The target is a bacterial tRNA-specific adenosine deaminase.

Target sequence: MTQDELYMKEAIKEAKKAEEKGEVPIGAVLVINGEIIARAHNLRETEQRSIAHAEMLVIDEACKALGTWRLEGATLYVTLEPCPMCAGAVVLSRVEKVVFGAFDPKGGCSGTLMNLLQEERFNHQAEVVSGVLEEECGGMLSAFFRELRKKKKAARKNLSE

Starting binder sequence: QSVEELLRMLERRERILIRLLRILRNNPDASPSLIEEVEEALDDVRAYKRFAVILANNPHAKSMVEMFLNDLDEMIEDYIEEIEELFERQAARQ

This is the structural model for those sequences.
């Protein structure tokens, strides 16, 4: 198991915490010098905040822990490809490397729809490593949405009876 | 499987979803929640068509499309079942 896979497993543990709260299971950890300095998971529904993505929360916590807005030398591990908002936060916080698990066909901006992490016109670029533990990360999302659909179907059936 | 084959598989399901959505939108008793779910599935199919083309050379893209197609087939079976139940309830009320 590679170092990137080991840290992605930690991000997956965070994703499972989100799932236990009924959140879409997306998790993240941020690593500097071989140490996890922050961890977070999706809380958008729990906090009713559109910006409460795993990446945003983990970057914010890392900045607080270090007392700086600059996260130079940091690697972000996240279970799902960063969206436009989170990719922007990576650039603005100077995160050095992003490792993500599953691709996001609908909103991914770290290689799918566009690649904001490698946009040369920006004053910072982050290295991108994609697909780390992709099947586990993607499978967790698929399973979550399957169960959500089952609950919605059951709710519709109860109302019509 | 080639990208062309994956696209054909996605397009077949897209056509089915479009037909199901038309049926639901033309039925005043159709659940808004079900309509929304079918609409989201159709959006997902269209996103995966773009994904399959954009990332054609990425080995993870094929497995993601195949996993999505498996989930989608189960979803379509459920949507058809719910539509049949809707028609049965309407017939019983007459």
């Amino acid at each position: 198991m590679t170092q990137d896979e080991l840290y992605m497993k930690e991000a997956i543990k965070e994703a499972k915490k989100a799932e236990e709260k009924g959140e879409v299971p997306i998790g993240a950890v941020l690593v500097i010098n071989g140490e996890i300095i922050a961890r977070a998971h999706n809380l958008r529904e729990t906090e009713q905040r559109s910006i409460a993505h795993a990446e945003m929360l983990v970057i914010d916590e890392a900045c607080k822990a270090l007392g700086t807005w600059r996260l130079e030398g940091a690697t972000l591990y996240v279970t799902l490809e960063p969206c436009p908002m989170c990719a922007g936060a990576v650039v603005l916080s100077r995160v050095e490397k992003v490792v993500f698990g599953a691709f996001d066909p609908k909103g991914g901006c770290s290689g799918t729809l566009m690649n904001l992490l490698q946009e040369e016109r920006f004053n910072h670029q982050a290295e991108v490593v994609s697909g780390v533990l992709e099947e586990e990360c993607g499978g967790m999302l698929s399973a979550f949405f399957r169960e959500l659909r089952k609950k919605k179907k059951a709710a519709r059936k109860n109302l019509s009876e | 499987q080639s990208v062309e084959e994956l696209l054909r598989m996605l397009e077949r399901r897209e056509r089915i979803l479009i037909r199901l959505l038309r049926i639901l939108r033309n039925n005043p008793d159709a659940s808004p929640s079900l309509i929304e779910e079918v609409e989201e599935a159709l959006d997902d199919v269209r996103a995966y068509k773009r994904f399959a083309v954009i990332l054609a050379n990425n080995p993870h893209a094929k497995s993601m499309v195949e996993m999505f197609l498996n989930d989608l087939d189960e979803m379509i079976e459920d949507y058809i079942e719910e539509i049949e139940e809707l028609f049965e309830r309407q017939a019983a009320r007459q």

All structures and outcomes here are computer predictions, with nothing measured in the lab.

Round 1 tries F51->Y in the binder's second helix, where the phenylalanine rests against target F103, P105 and T112. The modelled interface is essentially unchanged, so F51 stays. The tyrosine leaves those partners for target L113, suggesting that the added hydroxyl is accommodated by repacking, with no net benefit.

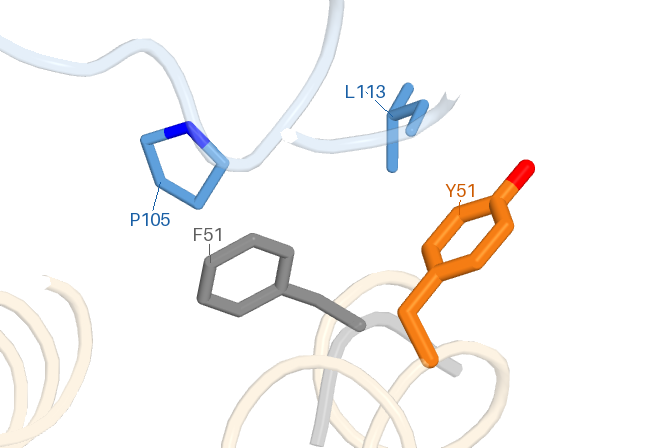
F51->Y near target P105 and L113, with the old binder overlaid on the new pose, the old side chain gray, the new one orange and target residues blue. Each close-up shows one of several predicted models, with close polar atoms joined by dashes; some don't hold up in repeat predictions, and the text doesn't count them.

Round 2 makes H60->R in the third helix, replacing a histidine that touches target F103 and G131. The modelled interface holds level, and H60 remains. The arginine forms a salt bridge with target E134, but binder F51 loses target F103 and P105, which may cancel the gain.

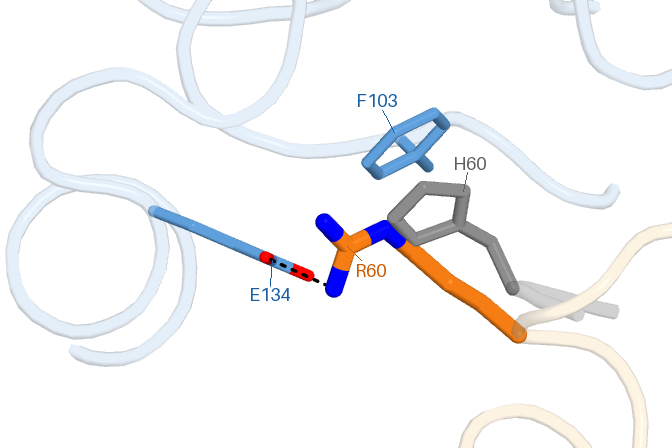
H60->R beside target F103 and E134, with the old binder overlaid on the new pose.

Round 3 tests N27->D at a binder loop position with no stable target contact. The modelled interface improves, and D27 enters the working design. The aspartate has no steady partner either. Elsewhere, binder D44 and Y48 settle against target K106, binder A47 loses its contacts, and binder F51 trades target F103 for L113. The effect seems indirect, and the contacts do not clearly explain it.

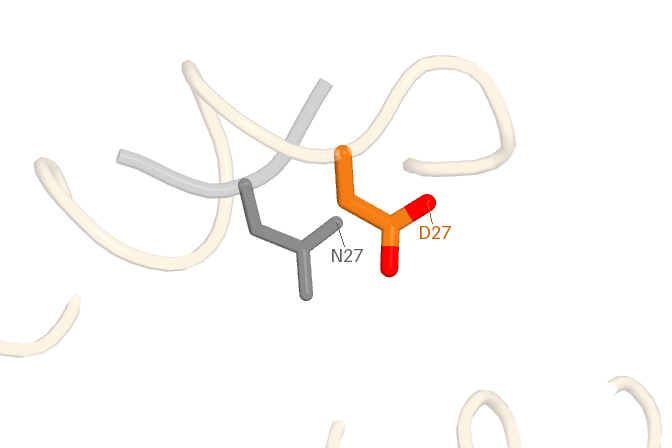
N27->D, with no target residue near enough to draw.

Round 4 combines M64->Q + V65->I in the third helix. Both original residues lie against target P105, and the methionine also reaches target G138. The modelled interface deteriorates, and the pair is dropped. Q64 retains only P105, I65 merely grazes it, and binder M67 and D71 lose target S142. The helix may sit less well, though this round alone cannot say which mutation is responsible.

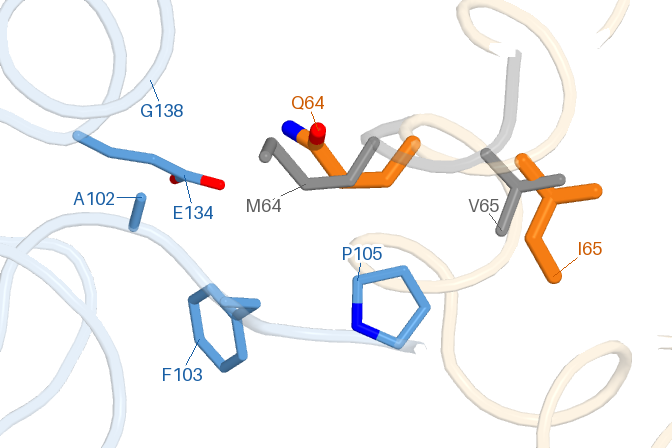
M64->Q + V65->I among target A102, F103, P105, E134 and G138.

Round 5 applies D78->A + E82->M farther along that helix. Binder D78 forms a salt bridge with target K153, while E82 touches that lysine and pairs with target R156. The modelled interface deteriorates sharply, so both acids stay. A78 hardly reaches K153, and M82 leans on it with no charge to offer. Losing both salt bridges is the likely cause, although their shares cannot be separated.

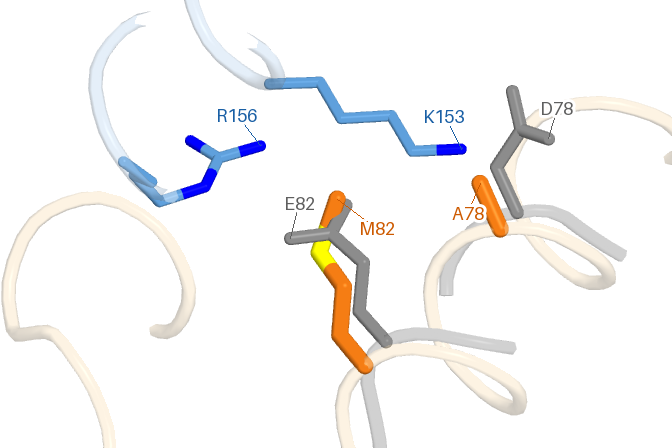
D78->A + E82->M facing target K153 and R156.

Round 6 takes M64->Q alone, again replacing the methionine that touches target P105 and G138. This time the modelled interface improves, and Q64 joins the working design. The glutamine fits against target A102, F103 and E134 and hydrogen-bonds to the F103 backbone, while binder F51 regains target F103 and P105. An amide can satisfy a backbone group in a way methionine cannot, which probably explains the gain. That bond is absent in round 4, suggesting that the bulkier I65 next door keeps Q64 from settling here.

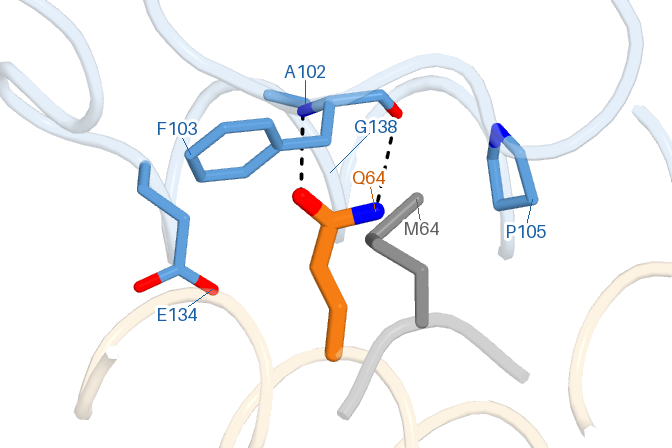
M64->Q among target A102, F103, P105, E134 and G138.

Round 7 introduces R89->N near the binder's C-terminus, where the arginine touches target S160. There is no appreciable change in the modelled interface, and R89 is retained. The asparagine makes no lasting contact, so this peripheral interaction appears dispensable.

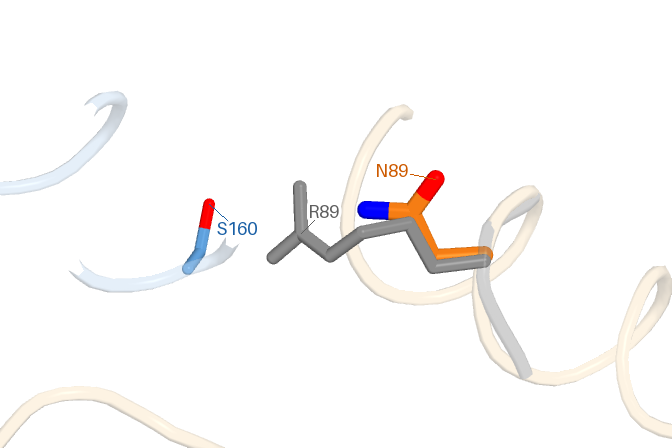
R89->N near target S160.

Round 8 tries F51->W, enlarging the binder ring that sits on target F103, P105 and T112. The modelled interface deteriorates, leaving F51 in place. Like tyrosine, tryptophan ends up against target L113, and here binder L55 and N58 both lose target F103. The double ring may be too large to fit without disturbing its neighbors.

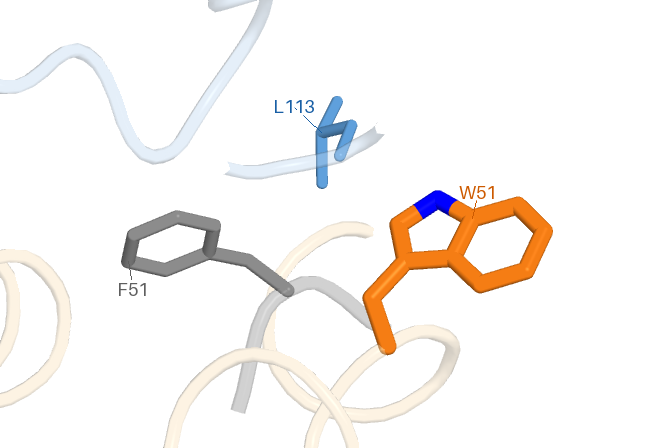
F51->W beside target L113, with the old binder overlaid on the new pose.

Round 9 makes S63->R in the third helix, where the serine only brushes target E134 and E135. The result is a poorer modelled interface, and S63 stays. The arginine does form a salt bridge with E134, but binder F51 slips from target F103 and P105 toward L113, and binder A47 loses P105. The new charge pair apparently does not repay the cost of fitting in a long side chain.

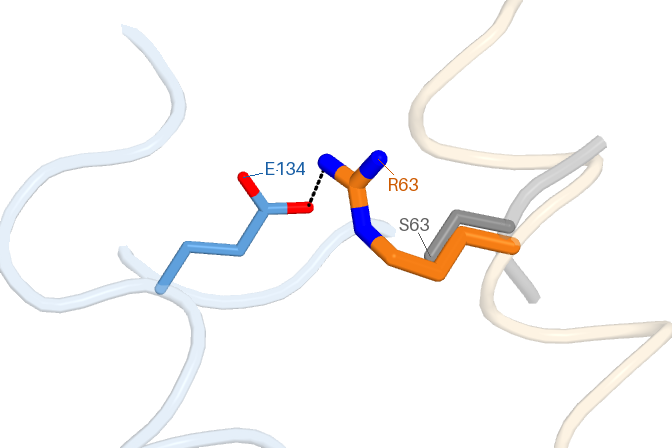
S63->R beside target E134, with the old binder overlaid on the new pose.

Round 10 pairs E37->R + E82->L. These binder glutamates form salt bridges to target R156 from the second and third helices, and touch target R149 and K153 respectively. The modelled interface deteriorates severely, and neither mutation is kept. R37 puts a positive charge near R156, L82 offers it only nonpolar contact, and binder S33 and L34 lose hold of it. Repulsion and lost charge pairing probably act together, and a new bridge from binder E74 to target R149 does not compensate.

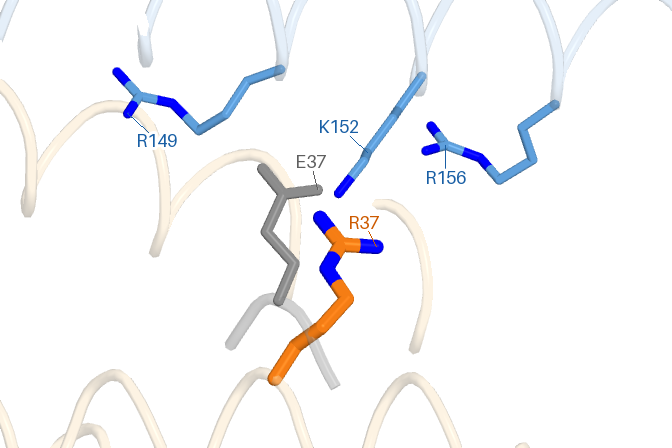
E37->R near target R149, K152 and R156.

Round 11 tests A47->Y in the second helix, where the alanine tucks against target P105 and K106. The modelled interface worsens, so the working design keeps A47. The tyrosine hydrogen-bonds to the K106 backbone, but binder F51, a turn away, loses target F103, P105 and T112. A small residue at 47 likely leaves room for that ring to seat.

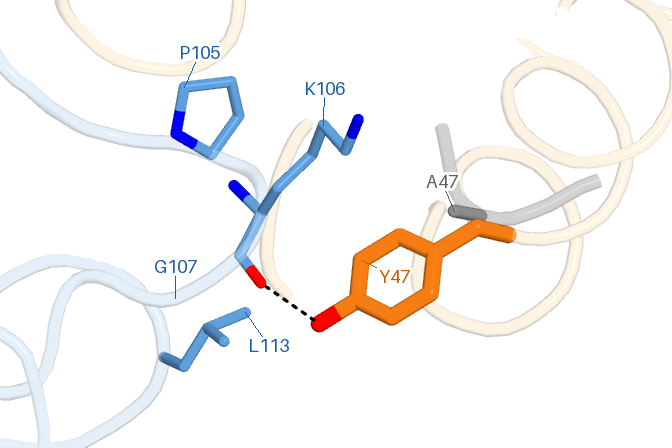
A47->Y with target P105, K106, G107 and L113, the old binder overlaid on the new pose.

Round 12 combines F51->H + R89->T, replacing the binder's phenylalanine on target F103, P105 and T112 and its arginine on target S160. Together they make the modelled interface deteriorate, and both are discarded. H51 moves to target L113, while T89 has no steady partner. Since losing S160 is harmless in round 7, the smaller, more polar ring is the likelier cause, though it is not tested alone.

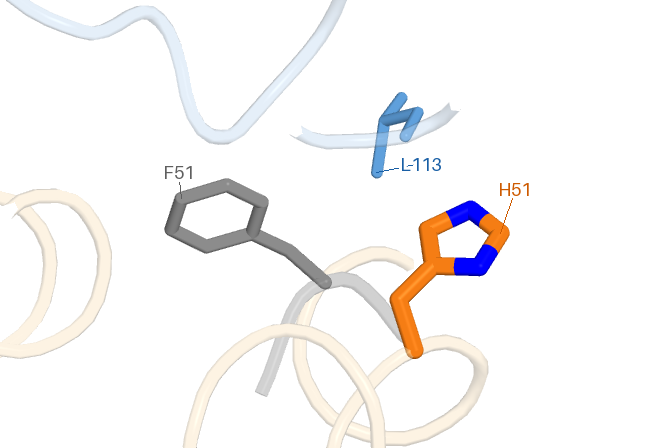
F51->H beside target L113, with the old binder overlaid on the new pose.

Round 13 makes I54->V in the second helix, shortening a side chain that only skims target G111 and T112. The modelled interface deteriorates greatly, and I54 stays. Binder V54 and F51 now touch target L113, while binder F51, A47 and E37 lose their packing against target F103, P105 and R149 respectively. Isoleucine may help position the helix, but similar shifts elsewhere cost less or nothing, so the size of this loss is unexplained.

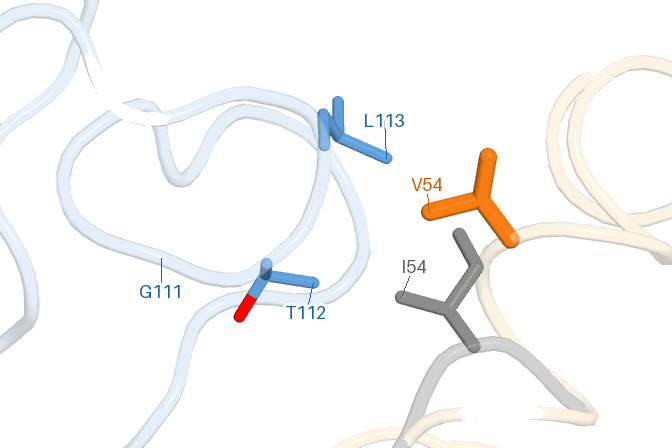
I54->V near target G111, T112 and L113.

Round 14 applies S33->D + L55->H at opposite ends of the second helix. The serine hydrogen-bonds to target R156, and the leucine lies against target F103. The modelled interface improves, and both pass into the working design. D33 adds a salt bridge to R156. H55 keeps the F103 contact and hydrogen-bonds to target T112, while binder A61 takes over from N58 against F103. Each mutation plausibly suits its surroundings better, but neither can be credited separately.

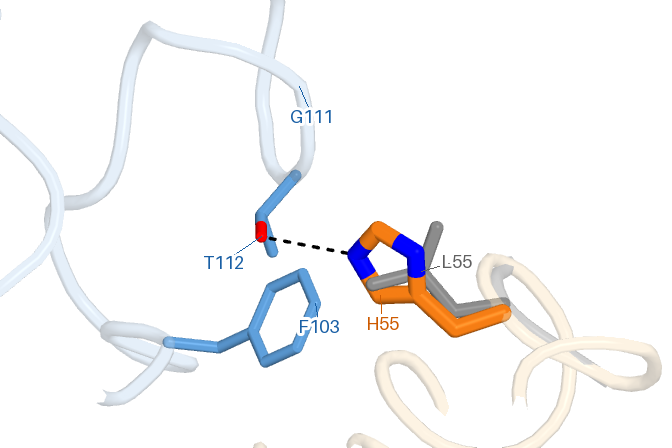
L55->H with target F103, G111 and T112.

Round 15 tries A61->K + E82->R in the third helix. The alanine touches target F103, and the glutamate touches target K153 and pairs with target R156. A steep deterioration of the modelled interface follows, and the working design stands. K61 finds no stable partner, R82 brings a like charge up to R156, and binder D33 and L34 lose that arginine. Repulsion is a likely contributor, consistent with round 10, though placing lysine at a nonpolar contact may also matter.

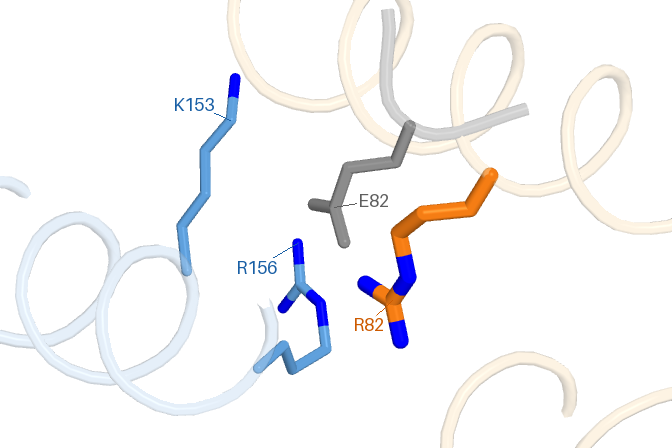
E82->R facing target K153 and R156.

The best design is that of round 14, carrying N27->D + S33->D + L55->H + M64->Q. Its modelled interface is much better than the starting one and is predicted with confidence.

Final binder sequence: QSVEELLRMLERRERILIRLLRILRNDPDASPDLIEEVEEALDDVRAYKRFAVIHANNPHAKSQVEMFLNDLDEMIEDYIEEIEELFERQAARQ

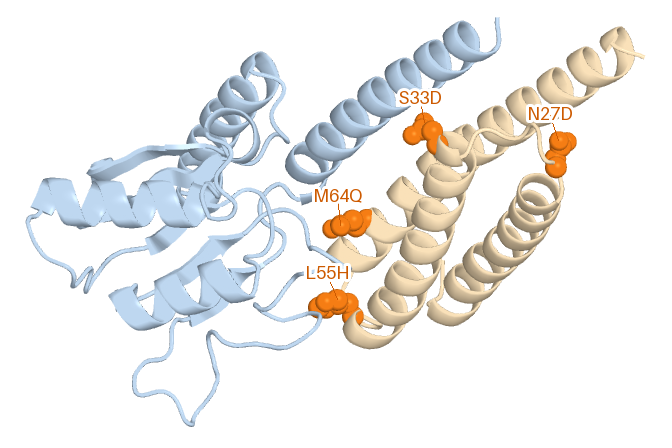
The whole final complex, with the target pale blue, the binder pale orange and side chains that differ from the start as orange spheres.

The predictions favor a binder that lays acidic side chains along the target's basic C-terminal helix. Binder D33, E37 and E82 surround target R156, binder D78 and E81 pair with target K153, and binder D71 and E74 pair with target R146. Neutral or positive replacements around K153 and R156 look best avoided: every variant lacking E82 fares far worse, although each also carries a second mutation.

At the target loops bearing F103, P105 and T112, the predictions favor close packing supported by well-placed polar groups. On the binder, that means a small residue at 47, isoleucine rather than valine at 54, and phenylalanine at 51, where tyrosine is tolerated but tryptophan and probably histidine are not. Binder Q64 bonds to the target F103 backbone, with valine preferred over isoleucine beside it, while binder H55 bonds to target T112 and binder D44 pairs with target K106. Away from the interface, binder D27 is favored for unclear reasons. Avoid adding bulk at binder positions 47 and 63 just to gain a hydrogen bond or salt bridge, since in both cases the bond forms and the modelled interface still deteriorates.